The starting design was a nanobody directed at a type II toxin-antitoxin system RelE/ParE family toxin from Lentilactobacillus kefiri. Structures and changes in binding were all computed, and none was measured.

Target sequence: MEKYELLYTDSFANSLDTFISDWKKLKLSQKKIDQYVQKIFELVHSLEYFSDRFADVTDLYQFDQRTRRILIGRQYAIMYRVDQKSRRVYVGSLVSQTQMNFKF

Starting nanobody, numbered sequentially along the chain like the target: EVQLVESGGGLVQAGGSLRLSCAASGRTDSIVAIGWFRQAPGKERTFVARILWFADLAYYADSVKGRFTISRDNAKNTVYLQMNSLKPEDTAIYYCAASNGYNIEEGVSYWGQGTQVTVSS

CDR1 lay along a target strand, where binder Arg27 formed a salt bridge with Glu5 and binder Asp29 paired its backbone with Tyr8. CDR2 rested against the target's helices through Phe54 and Leu57. From CDR3, Tyr102 reached a helical face running from target Asp34 to Phe41.

## Leu57Pro

The Leu57Pro variant's predicted affinity for the target fell sharply. Leu57, in CDR2, had packed against target Ile20, Ile33 and Val37, whereas the variant could not be placed reliably. Proline has less reach and restricts the backbone, so it may have both uncovered this hydrophobic patch and distorted the loop.

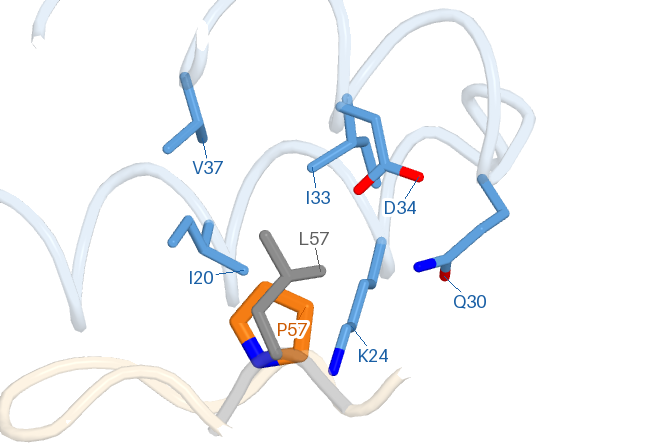
Leu57Pro overlaid on the earlier pose near target Ile20, Ile33 and Val37, with the old side chain gray, the new one orange and target residues blue. In every panel, a dashed line is a polar contact in that particular model; the discussion ignores those that don't recur across predictions.

## Ser30Glu, Leu52Tyr, Tyr59Phe and Tyr102Arg

Owing to Ser30Glu, Leu52Tyr, Tyr59Phe and Tyr102Arg, the modelled complex weakened greatly. No dependable binding mode emerged. The first three positions had only grazed the target, but Tyr102 had hydrogen-bonded to target Asp34 and lain against Val37, Gln38 and Phe41. Losing its ring was a plausible cause, though the substitutions could not be judged separately.

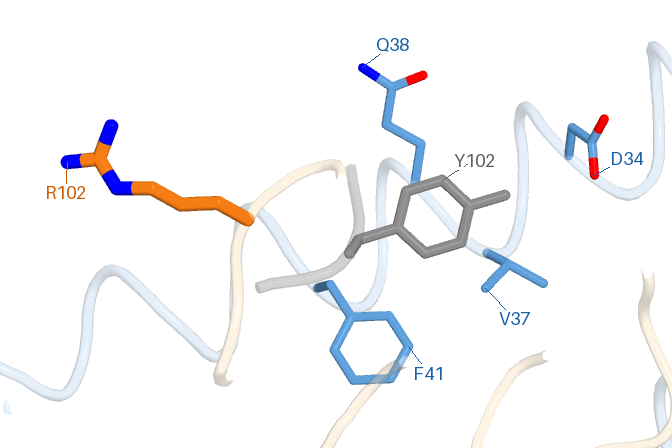
Tyr102Arg overlaid on the earlier pose beside target Asp34, Val37, Gln38 and Phe41.

## Val32Thr

With Val32Thr, the binder was expected to bind less tightly. Both side chains at this CDR1 position sat against target Tyr8 and Phe41. Threonine keeps valine's shape but swaps a methyl for a hydroxyl, which was probably costly to bury against aromatic rings.

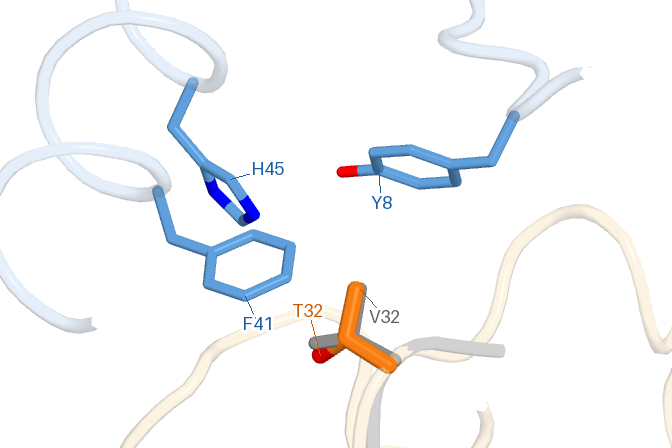
Val32Thr next to target Tyr8 and Phe41.

## Phe54Tyr, Asp56Gly, Leu57Ala and Asn100Leu

Introducing Phe54Tyr, Asp56Gly, Leu57Ala and Asn100Leu lowered predicted affinity drastically. The variant's position on the target was uncertain. Phe54 had nestled among target Tyr8, Phe12, Ala13, Leu16 and Phe41, while the backbones of Asp56 and Asn100 had bonded to target Lys24 and His45, respectively. A hydroxyl in that pocket, a floppier CDR2 or a shortened side chain at 57 could each have contributed.

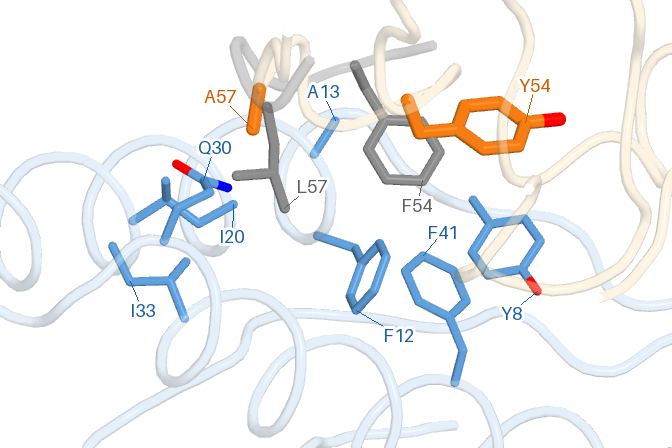
Phe54Tyr and Leu57Ala among target Tyr8, Phe12, Ile20, Ile33 and Phe41.

## Tyr102His

For the binder carrying Tyr102His, predicted association was disfavored relative to the best design so far, still the starting one. Histidine kept target Gln38 and Phe41 but lost Val37 and the hydrogen bond to Asp34. Backbone bonds from binder Asp29 and Asn100 also disappeared. The smaller, more polar ring apparently covered this helix less well.

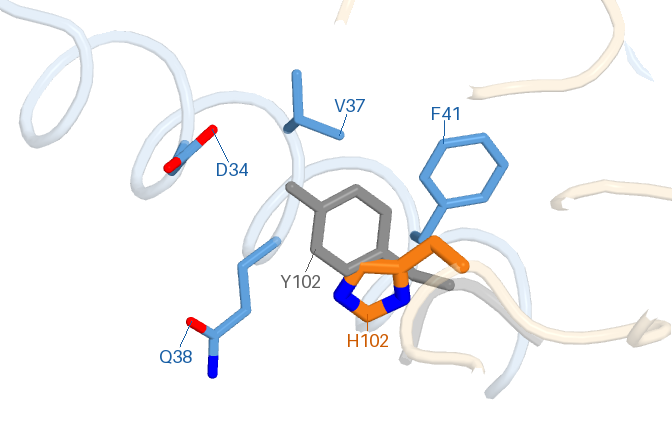
Tyr102His against target Asp34, Val37, Gln38 and Phe41.

## Asp56Ala

The Asp56Ala variant's computed affinity decreased. Its backbone hydrogen bond to target Lys24 survived, but binder Phe54 lost contact with target Phe41, and binder Ala58 lost its backbone bond to target Gln30. These knock-on effects suggested that aspartate helped hold CDR2 in shape.

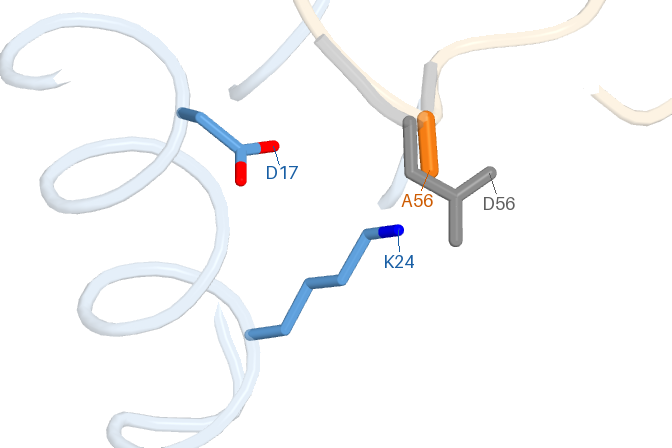
Asp56Ala near target Asp17 and Lys24.

## Leu52Gly

Owing to Leu52Gly, the predicted complex became far weaker. Leu52, in CDR2, had only brushed target Ile20 and Val37, yet without it no convincing arrangement was found. Such light contact did not explain the loss. Leucine may instead have supported the loop from within.

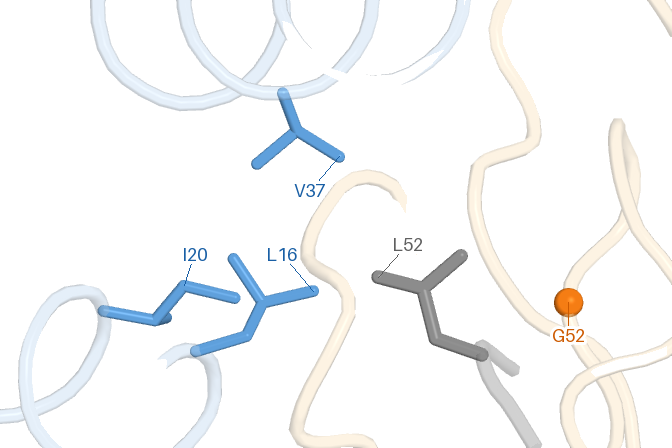
Leu52Gly near target Leu16, Ile20 and Val37.

## Tyr102Phe

With Tyr102Phe, the binder was expected to bind about as tightly, and the starting design was retained. Phenylalanine gave up the hydrogen bond but packed against target Asp34, Val37, Gln38 and Phe41. Binder Arg50 gained a salt bridge to Asp34, while binder Asp29 lost its backbone pairing. The ring seemed to matter more than its hydroxyl.

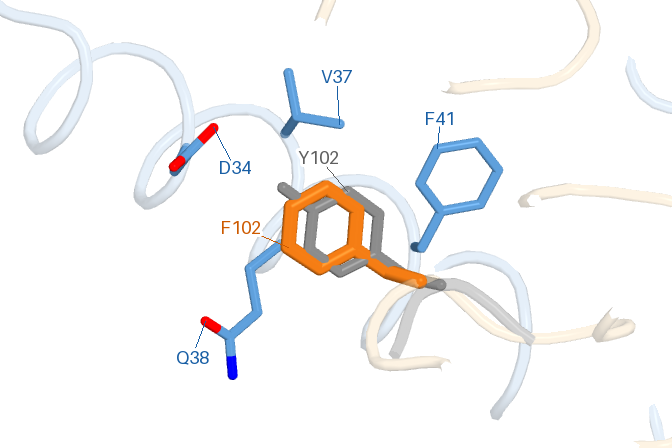
Tyr102Phe beside target Asp34, Val37, Gln38 and Phe41.

## Leu52Gln

Introducing Leu52Gln greatly lowered predicted affinity. The light contacts with target Ile20 and Val37 gave way to a complex that could not be modelled with confidence. Glutamine is close to leucine in size but polar, so bulk alone was apparently not enough here.

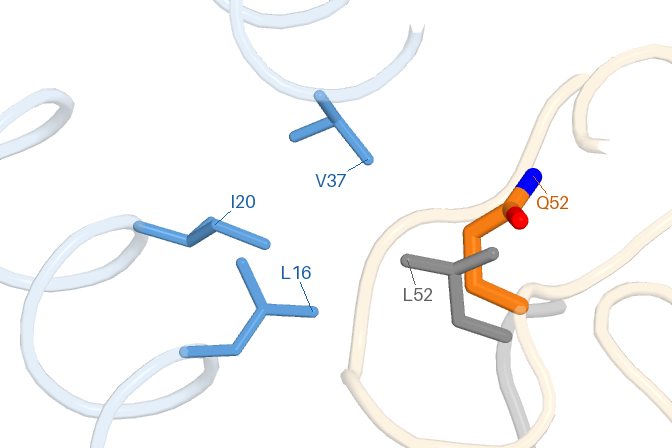
Leu52Gln beside target Leu16, Ile20 and Val37.

## Phe54Gln, Asp56Glu, Gly101Asp and Tyr102Arg

For the binder carrying Phe54Gln, Asp56Glu, Gly101Asp and Tyr102Arg, predicted association was strongly disfavored. No trustworthy placement remained. Two well-packed aromatic rings had been exchanged for polar side chains, and an acid added where Gly101 had skimmed target His45, not far from Glu48. Any of these, or the longer side chain at 56, could have hurt.

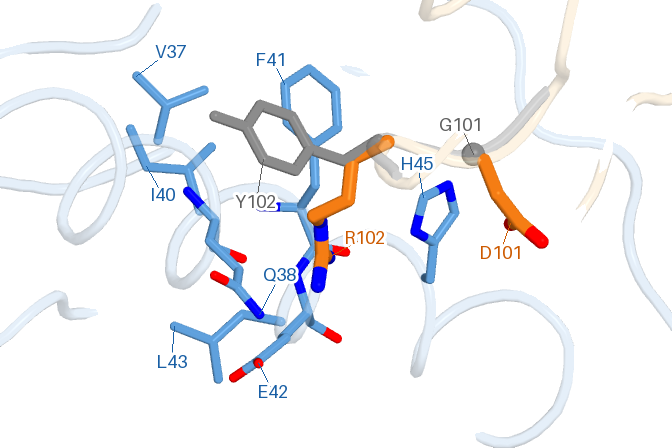
Tyr102Arg and Gly101Asp overlaid on the earlier pose near target Val37, Phe41, Glu42 and His45.

## Ala58Thr and Gly101Arg

The variant with Ala58Thr and Gly101Arg showed increased predicted affinity and became the best design so far. In CDR3, Arg101 lay against target His45, hydrogen-bonded to it and formed a salt bridge with Glu48, none of which glycine had done. In CDR2, Thr58 lost the backbone bond to target Gln30, and Leu57 slipped off target Ile20. Arginine looked the likelier source of the gain, although it was not tested alone.

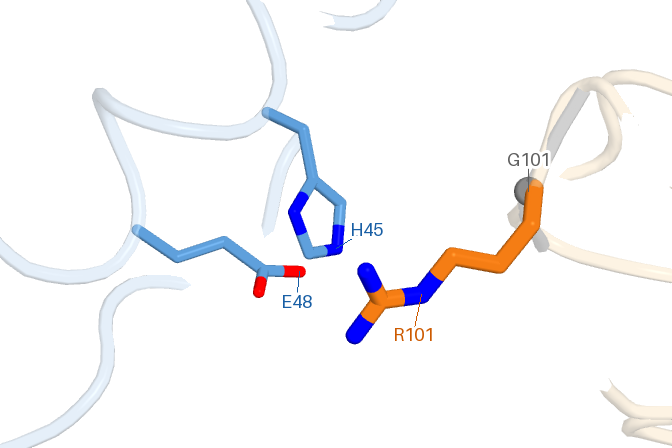
Gly101Arg with target His45 and Glu48.

## Asp29Asn

Owing to Asp29Asn, the modelled complex strengthened, and this substitution was carried forward too. Asparagine kept the backbone pairing with target Tyr8 and added packing against Leu7, while binder Thr58 regained the backbone bond to target Gln30. A neutral amide probably sat more comfortably than an acid beside a leucine and near the target's negative Glu5.

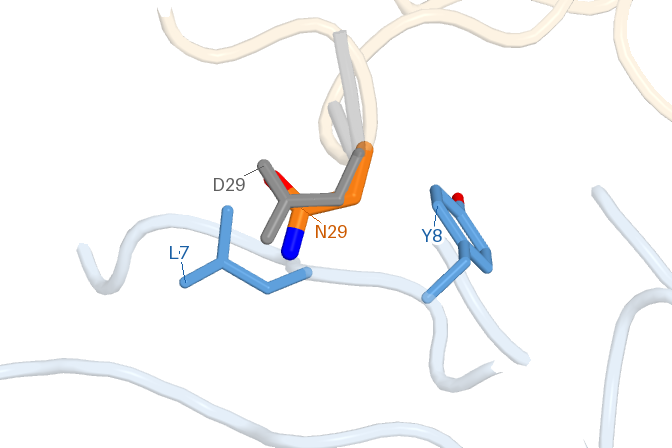
Asp29Asn alongside target Leu7 and Tyr8.

## Arg27Lys and Asn29Tyr

With Arg27Lys and Asn29Tyr, the binder was expected to bind less tightly. Arg27 had packed against target Glu5 and Leu7 and formed a salt bridge with Glu5, which lysine hardly reached. Tyr29 contacted both residues and hydrogen-bonded to Glu5, but lost the backbone pairing with Tyr8. Binder Phe54 also left target Leu16. The new contacts apparently did not repay these losses.

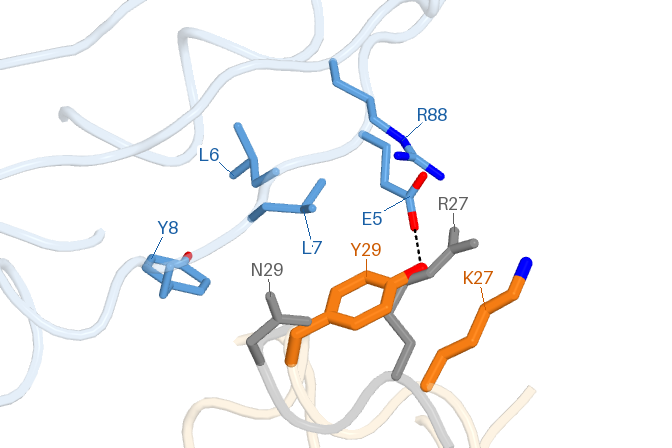
Asn29Tyr and Arg27Lys near target Glu5, Leu7, Tyr8 and Arg88.

## Asn29Asp and Leu52Tyr

Introducing Asn29Asp and Leu52Tyr cut predicted affinity steeply. The variant had no well-defined seat on the target. Earlier designs had docked with Asp29, so suspicion fell mainly on Tyr52. Its bulky ring may have crowded CDR2 at a spot where leucine had just touched target Val37.

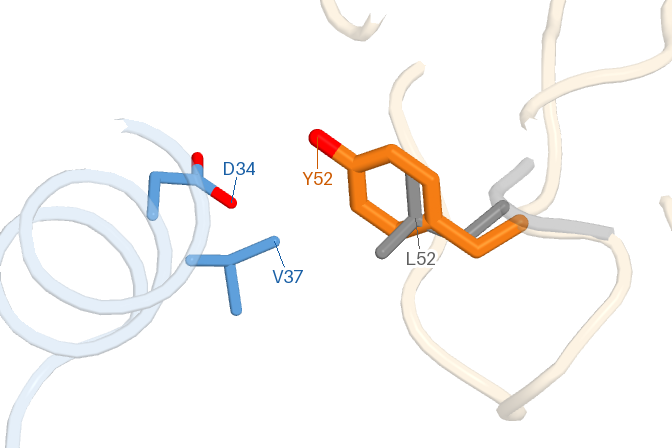
Leu52Tyr near target Asp34 and Val37.

## Leu57Phe

For the binder carrying Leu57Phe, predicted association was on par with the best design so far, which stayed unchanged. Leucine had contacted target Ile33 and Val37. Phenylalanine gave up Val37 but spread across Ile20, Gln30, Ile33 and Asp34, and binder Tyr102 gained packing against Asp34. The patch appeared to accept either large hydrophobic residue.

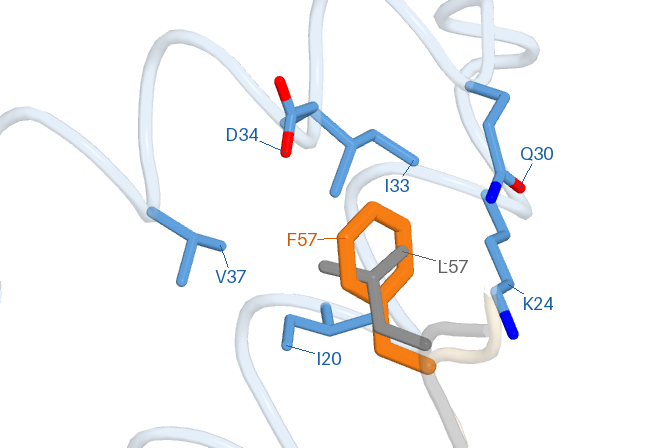
Leu57Phe among target Ile20, Gln30, Ile33, Asp34 and Val37.

## Asn100Leu

The Asn100Leu variant's predicted affinity was maintained, and the substitution was not adopted. By this stage Asn100, in CDR3, had no persistent contact with the target, and leucine only brushed target His45. Neither side chain seemed to contribute much.

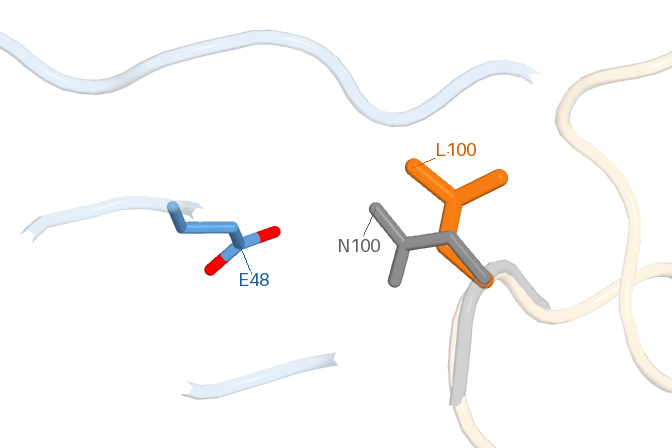
Asn100Leu shown with target Glu48.

## Leu57Thr and Tyr102His

Owing to Leu57Thr and Tyr102His, the computed complex weakened severely. Thr57 lost target Ile33 and Val37 and made only glancing contacts, while His102 held on to Phe41 alone. Backbone bonds from binder Asp56 and Thr58 vanished, as did binder Phe54's contact with target Leu16. Making both neighboring anchors smaller and more polar probably loosened the whole helical interface.

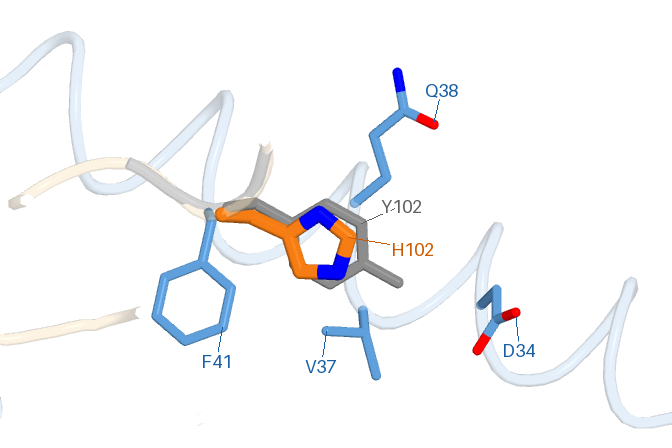
Tyr102His facing target Asp34, Val37, Gln38 and Phe41.

## Tyr102Phe with Asn29, Thr58 and Arg101

With Tyr102Phe in this later background, the binder was expected to bind about as tightly, so tyrosine stayed. Hydrogen bonds to target Asp34 and its backbone were lost, but packing against Val37, Gln38 and Phe41 remained. With no new salt bridge to compensate, this was clearer evidence that the hydroxyl was dispensable.

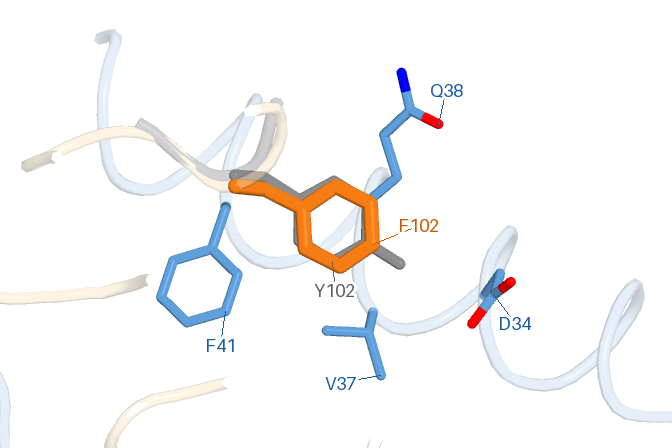
Tyr102Phe near target Asp34, Val37, Gln38 and Phe41.

## Phe54Leu, Leu57Phe, Asn100Leu and Glu106Lys

Introducing Phe54Leu, Leu57Phe, Asn100Leu and Glu106Lys raised predicted affinity, and all were kept. Leu54 held target Tyr8, Phe12, Ala13 and Phe41 but released Leu16, which binder Ala55 picked up. Phe57 spanned target Ile20, Gln30, Ile33 and Asp34. The backbones of Leu100 and Asp56 gained bonds to target His45 and Asp17, respectively, and binder Tyr102 added packing against Asp34. Position 106, in CDR3, had no lasting contact before or after.

Leu57Phe and Asn100Leu had each been neutral alone. The gain might therefore have come from Leu54, from the charge reversal at 106, or from the combination reseating CDR2.

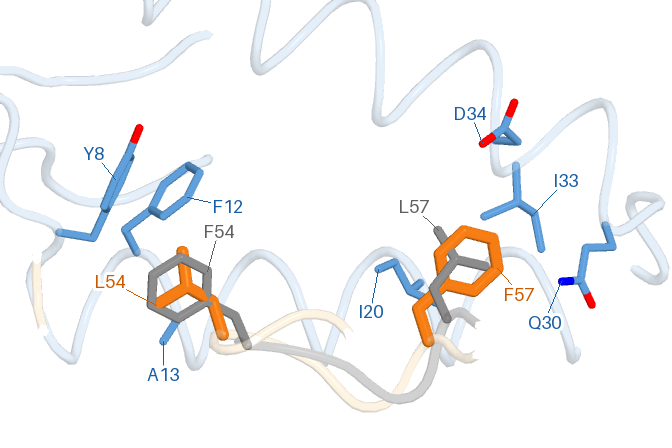
Phe54Leu and Leu57Phe among target Tyr8, Phe12, Ala13, Ile20, Ile33 and Asp34.

## The final design and the target's preferences

That last variant was the best overall, with a confidently modelled interface and far better predicted binding than the start. It carried Asp29Asn, Phe54Leu, Leu57Phe, Ala58Thr, Asn100Leu, Gly101Arg and Glu106Lys.

Final sequence: EVQLVESGGGLVQAGGSLRLSCAASGRTNSIVAIGWFRQAPGKERTFVARILWLADFTYYADSVKGRFTISRDNAKNTVYLQMNSLKPEDTAIYYCAASLRYNIEKGVSYWGQGTQVTVSS

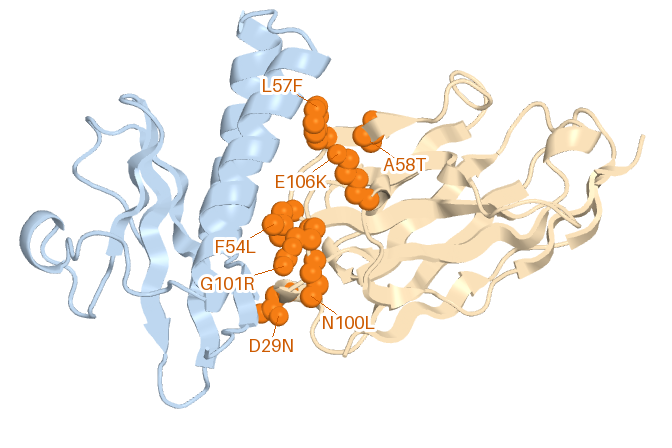
The final complex, with the target pale blue, the binder pale orange and side chains that differ from the start as orange spheres.

The predictions favored a hydrophobic center. Binder position 32 suited valine against target Tyr8 and Phe41, and position 54 took leucine or phenylalanine in the pocket beside them. Position 57 called for leucine or phenylalanine over target Ile33, and position 102 for tyrosine or phenylalanine across target Val37, Gln38 and Phe41. Leu52 and Asp56 were best left alone, probably because they shaped CDR2.

Around the edges, the favored designs paired binder Arg27 with target Glu5 and binder Arg101 with target His45 and Glu48, while a neutral Asn29 kept its backbone bond to target Tyr8. The predictions argued against small or polar replacements at the hydrophobic anchors, proline at 57, and replacing Leu52, however little it appeared to touch the target.